Mutating a nanobody against an outer membrane lipoprotein-sorting protein

The target, a Verrucomicrobiota protein or possibly one domain of it: MTLLTIAAFLALAAASHADETVAAKATSGRFQITQEYHEYQGDKGDQGEFVETVRFADTTLPSVRLSGMPWPGNYHISPDEHWLLRTQKTGSGESIAMLYHIEENGRVSEVIGFDDLLWNVFDSNSPVRKKELYHNRVSEAAWADDSATLTIVLKGTEASSPGDDIECPVIYNLKTNKALLKPSSSKPDTKSPP

The starting nanobody: QVQLVESGGGLVQAGGSLRLSCAASGSKSLVYDWGWYRQAPGKQREVVATSISGRSPKYADSVKGRFTISRDNDKNTVDLQMNNLKPEDTADYYCRAEIPTRSGDGLDYWGQGTQVTVSS

In silico complex, binder last:
């Protein structure tokens, strides 16, 4: 029974590799995220989105479909494999962060409003607000080794300062569900006088 | 091959209006992300307005209330209605389009530009 299912899964992955790809795989092999572009007819041309799916090696657990976009998501799995960070392009030079909890029983749930939670750090620490920026994006993201902390760098650009990016490094703590401005590096500030 | 063709630029008196248009010729896919940019002599190119499918338009502060971006998915075009024009609006105006691809790579296209000159 499991051999046939495993063979079908591996054969399906190999047979569908022309259109379907593995975006991320848990180190244990417990699950992976697959992506497949699905087209549909529009009035004036091709339209479509990527189908993003969490697939478990345990065949008793159903696959879970995530939200789709015209661009594929990028995924960062926590070291304990219980959390999935997705960075998702939403437009030219724009992206958002999405956070999912992956439970042992195969339940996948999204932390609602996660991108807004991160950007609230910027709005709380800047005279300029997120809605006044262009090309708002997630440029870097990393899990801490304990799987409890995410470090995320948010970026955006003021229309009055084209070519200059504003960076907002954020630390998010899973246990408290809070984001804080990341402390500055230990490098001295050598910026010149006024 | 996809080409963006701007039109509608020209010379106009201050307080006047112009309507710029940009068409994505040669594309089988709808443009998802349209933008208008401008570059005055000696200055960096700046964003004027953007239209991303399914979202409200966004405008630079300097043009809010005077400029309106609109898109026509039937024609795969984007327009920029420019009202109450000022001499500081004088620039080359460029349209930009990002078109998603099957491979997941977005392709960026830029028009060659259309000149807008606002006389005092």

In the starting complex, the binder's CDR1 lay against target D46, P70, W71 and S92. CDR2 reached target T90, E94, L133 and Y134, while CDR3 met target Y37, E39, P70, W71, K89 and S92. Every structure and effect described here was predicted, and none was measured. Numbering runs sequentially along each chain, without an antibody scheme. All mutations were in the binder, and each design was made from the current lead and compared with it.

The first design combined K28N and D33L in CDR1. K28 had made a backbone hydrogen bond with target D46, and D33 had bonded to the backbone of target S92. Predicted affinity decreased, and no reliable binding pose emerged. Leucine cannot make the aspartate's side-chain bond, a plausible cause, although the two mutations were not separated.

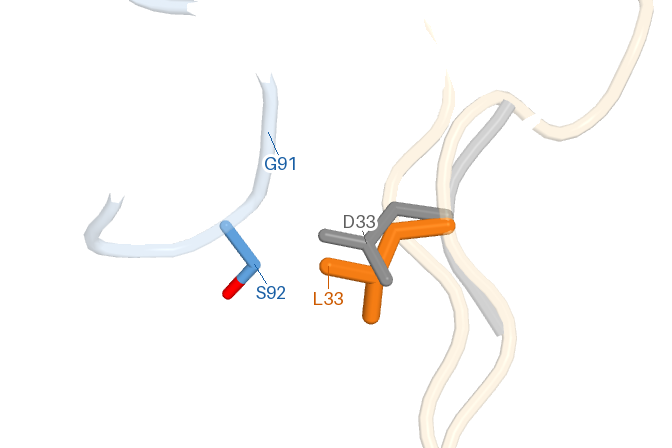
D33L beside target G91 and S92, with the old side chain gray, the new one orange and target residues blue. Only one of the repeated predictions is pictured each time, with dashes for its possible hydrogen bonds; the text counts only contacts that most of the models share.

G104W replaced a CDR3 glycine that only grazed target F50, W71 and P72. Predicted affinity increased, making this the current lead. The tryptophan packed against target N74, T87, Q88, K89 and S95, and its backbone bonded to K89. Its broad ring probably buried surface that glycine, with no side chain, had left uncovered.

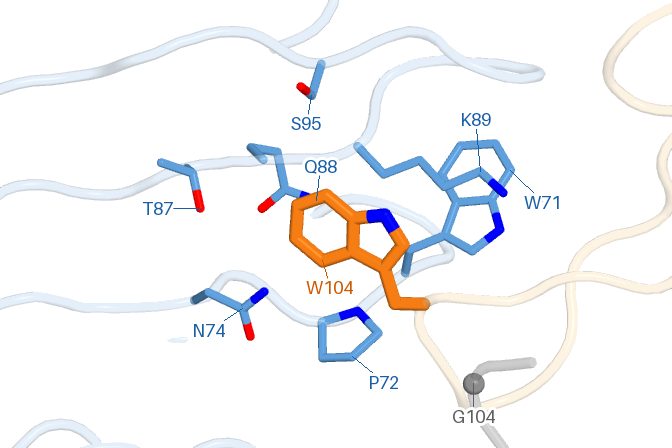
G104W with target W71, P72, N74, T87, Q88, K89 and S95.

Next came K28Y, D33S, K58I and R102I together. In the lead, K28 brushed target K44 and D46, and D33 bonded to target S92. K58 in CDR2 bonded to the backbone of target L133 and lay on Y134, while R102 in CDR3 packed on target Y37 and formed a salt bridge with E39. A large decrease in predicted affinity followed, with no dependable pose. Isoleucine offers neither charge nor a side-chain hydrogen bond, so several polar contacts may have been lost at once.

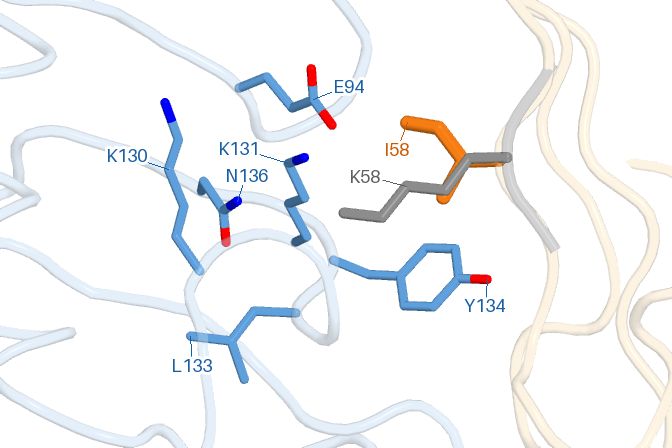
K58I near target E94, K131, L133 and Y134.

Another design paired S29R in CDR1 with D108L in CDR3. S29 had hydrogen-bonded to target D46, whereas D108 had no lasting contact. The pair increased predicted affinity and became the current lead. R29 bonded to target Y37, and L108 just reached target S92. Binder L30 gained a backbone bond with target D46, binder R55 bonded to the backbone of target T90, and binder N73 packed on target K44. Binder D61 also no longer sat close to the like-charged target E132. Arginine's reach and charge may suit the acidic patch around target D46, but neither mutation was tested alone.

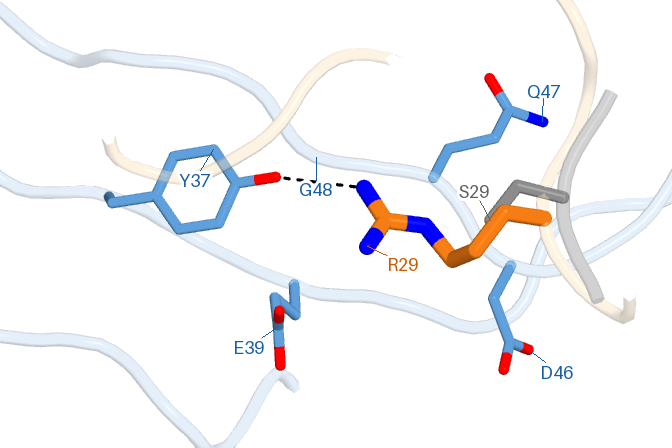
S29R with target Y37, E39, D46, Q47 and G48.

D33R was then combined with E98Q, S103G and D105R in CDR3. D33 and E98 both bonded to target S92, and E98 also formed a salt bridge with target K89. S103 lightly touched target P72, as D105 did target K89. Predicted affinity decreased sharply, and the model could not place the binder with confidence. Removing three acidic groups and adding two arginines may have made this surface too positive to face that lysine.

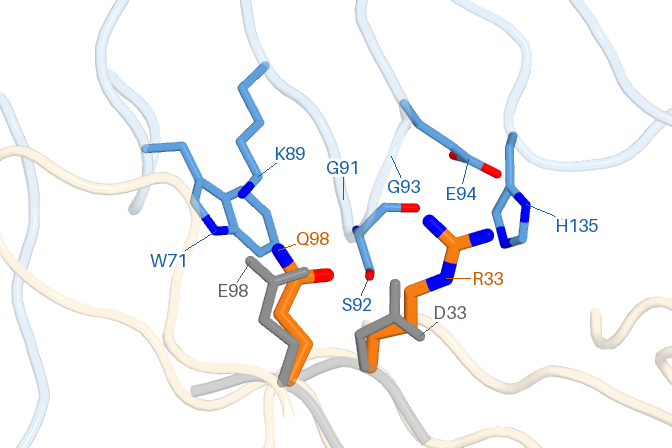
E98Q and D33R near target W71, K89, S92 and E94.

The next set was K58E, R96T, P100D and L108R. K58 bonded to the backbone of target K131 and L133. In CDR3, R96 bonded to target S92, P100 packed on target P70 and W71, and L108 skimmed S92. The result was a large decrease in predicted affinity and an uncertain pose. Glutamate cannot donate lysine's bonds to backbone carbonyls, and aspartate is a poor partner for nonpolar rings, so either could have contributed.

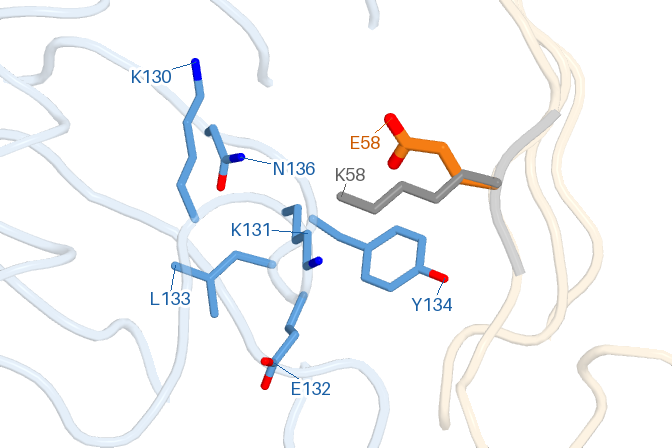
K58E near target K131, E132, L133 and Y134.

I52K changed a CDR2 residue that made only glancing contact with target T90 and E94. Predicted affinity decreased. The lysine nevertheless formed a salt bridge with target E94 and bonded to the backbone of S92, while binder L30 lost its backbone bond with target D46. The local gain may have been outweighed by that loss, or by the cost of stripping water from a charged group.

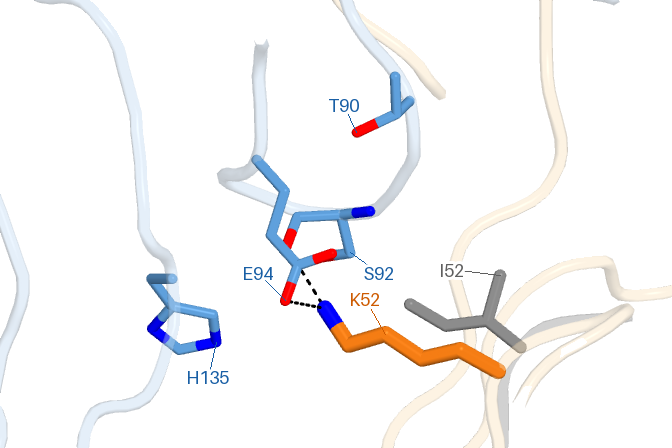
I52K with target T90, S92, E94 and H135.

I52K appeared again, now with S53I, S56D and E98S. I52 was still at the fringe of target T90 and E94, the two CDR2 serines had no steady contacts, and E98 held target K89 and S92. This combination increased predicted affinity, and all four mutations passed into the current lead. K52 made the same contacts as before, I53 and D56 made no stable ones, and S98 only brushed target W71 and S92. Binder L30 gained packing on target K44, while binder Y32 and W104 lost some of theirs. The contacts do not explain the gain. Since I52K alone had lowered predicted affinity, at least one companion mattered, and the salt bridge at binder position 98 was evidently dispensable in this setting.

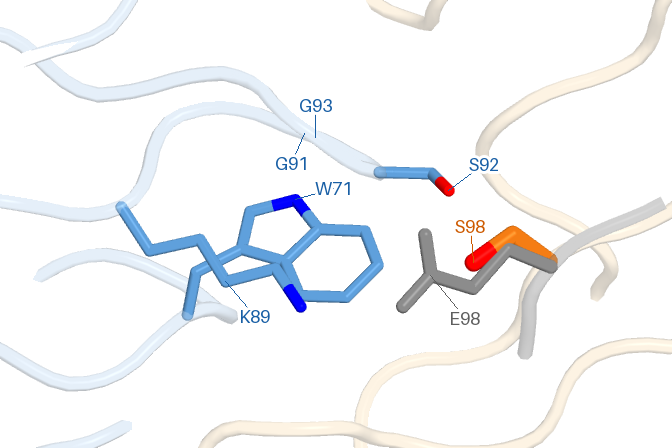
E98S with target W71, K89, G91, S92 and G93.

S98R and R102Y altered two CDR3 residues, the first barely in contact with target W71 and S92 and the second resting on target Y37. Predicted affinity decreased steeply, leaving no trustworthy pose. An arginine at 98 might crowd the interface or repel target K89, and tyrosine at 102 removed a positive charge near acidic target residues.

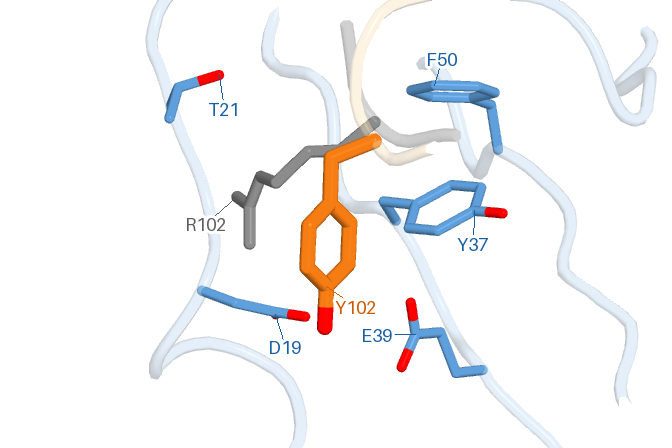
R102Y near target D19, Y37, E39 and F50.

P100L exchanged the proline lying on target P70 and W71 for another nonpolar residue. On its own it produced a large decrease in predicted affinity, and the pose became unreliable. Nonpolar character was apparently not enough. Proline's compact ring may fit this surface closely, or its rigid backbone may hold CDR3 in shape.

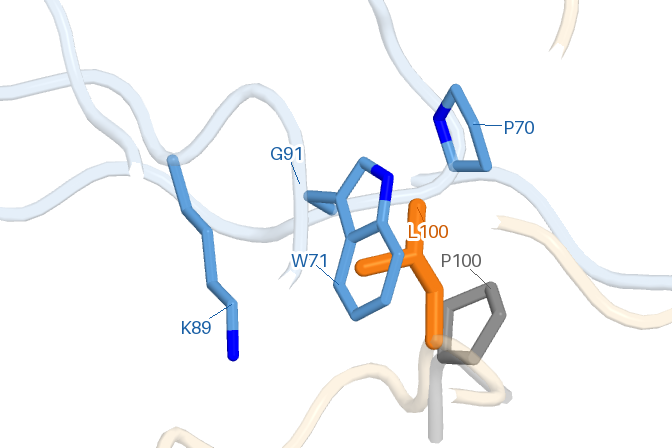
P100L near target P70, W71, K89 and G91.

L30F enlarged a CDR1 side chain that packed on target K44 and Q47, at a position whose backbone bonded to target D46. Predicted affinity was essentially unchanged, and the lead kept its leucine. Phenylalanine made the same contacts, suggesting room for a ring but little to gain from one.

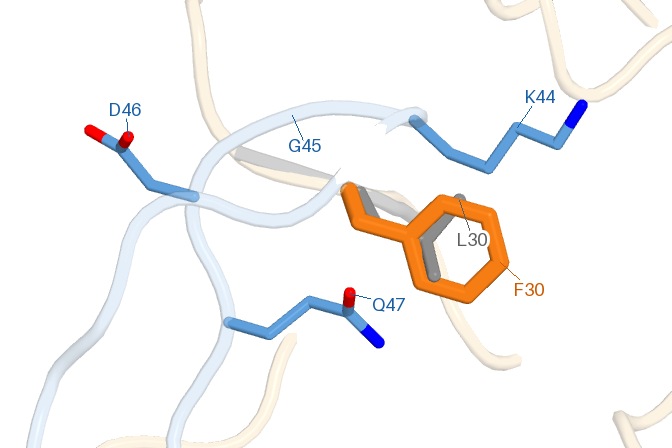
L30F with target K44, G45, D46 and Q47.

K28T shortened a residue whose contact was a backbone bond with target D46. Predicted affinity increased, and this design took over as the current lead. Threonine preserved that bond and added another hydrogen bond to D46. A short hydroxyl-bearing side chain probably reaches this partner more readily than a long, mobile lysine.

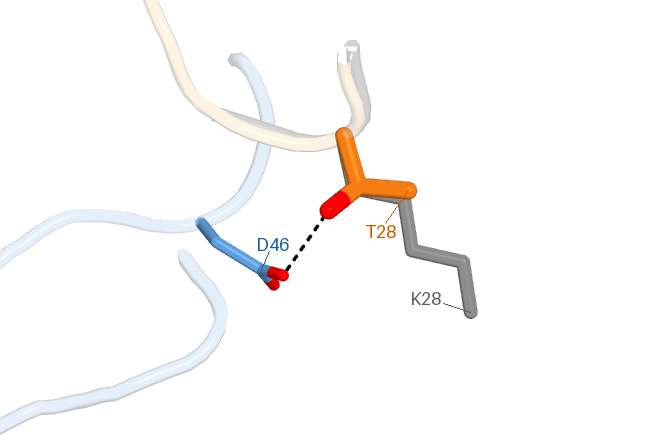
K28T beside target D46.

L30I, D33S, W104F and D105S were introduced together. L30 lay on target K44 and Q47, D33 bonded to target S92, and D105 grazed target K89. W104 now packed on target P72, G73, N74, K89 and S95. There was a large decrease in predicted affinity, without a convincing pose. The smaller ring at 104 may have covered too little surface, but the loss of D33 or the other mutations could also be responsible.

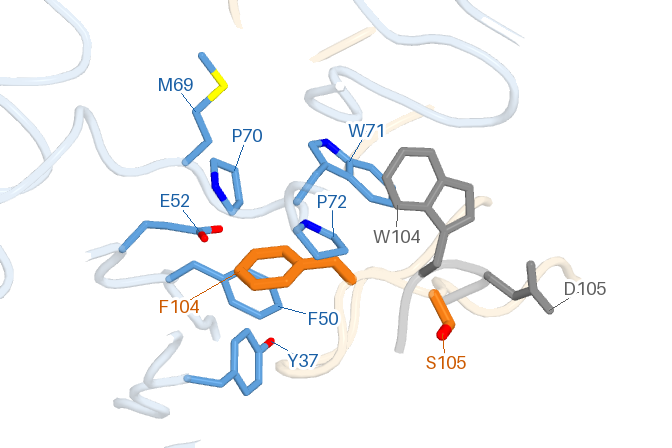
W104F and D105S near target Y37, F50, P70, W71 and P72.

R29F was paired with S98E, which restored the original glutamate. R29 by now formed a salt bridge with target E39 and packed on D46, while S98 scarcely touched target W71 and S92. Predicted affinity decreased greatly, and no pose was well supported. Phenylalanine cannot form that salt bridge, a likely cost, although the glutamate may also have fitted poorly in the altered interface.

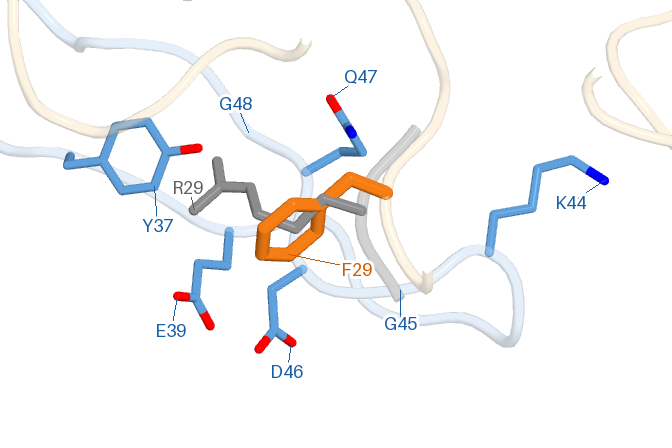
R29F near target Y37, E39, K44 and D46.

R102K replaced an arginine that packed on target D19 and Y37 and bonded to the backbone of D19. Predicted affinity stayed about the same, so arginine was retained. Lysine still lay on target Y37 and formed a salt bridge with D19, suggesting that either long, positive side chain can serve here.

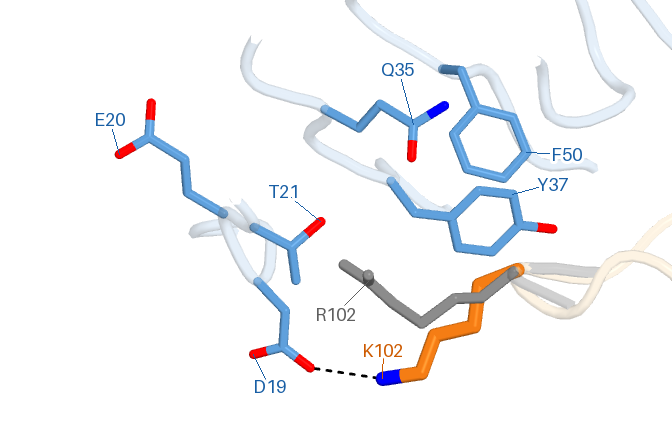
R102K with target D19, E20, T21 and Y37.

The best design overall was the lead obtained with K28T, which also carried S29R, I52K, S53I, S56D, E98S, G104W and D108L. Its predicted affinity was far higher than that of the start, and its interface was modelled with confidence.

Its sequence: QVQLVESGGGLVQAGGSLRLSCAASGSTRLVYDWGWYRQAPGKQREVVATSKIGRDPKYADSVKGRFTISRDNDKNTVDLQMNNLKPEDTADYYCRASIPTRSWDGLLYWGQGTQVTVSS

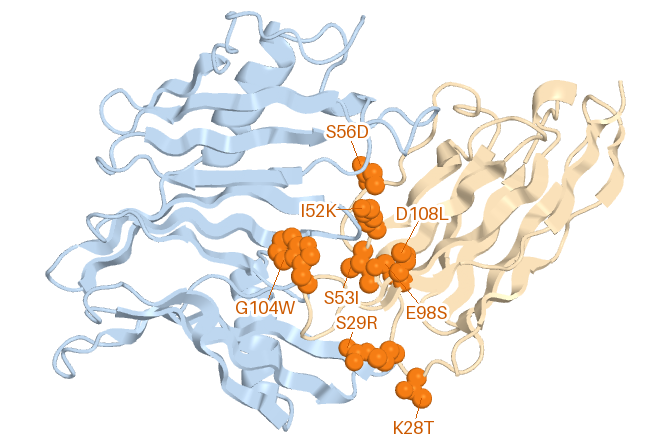
The whole final complex, with the target pale blue, the binder pale orange and side chains that differ from the start as orange spheres.

For this target, the predictions favor tryptophan at binder position 104 against the surface around target N74 and K89, proline at 100 on target P70 and W71, and threonine at 28 beside target D46. Single mutations support each of these choices. Binder position 30 accepts leucine or phenylalanine, and 102 accepts arginine or lysine near target D19 and Y37.

With less direct evidence, the predictions also favor binder R29 facing target E39, D33 and R96 bonding to target S92, and K58 along target K131 to Y134. Binder K52 and R55 pair with target E94, but K52 was favored only in company with S53I, S56D and E98S. The changes to avoid are leucine at 100, lysine at 52 on its own, and combinations that replace D33 or strip the positive charge from binder positions 29, 58 or 102.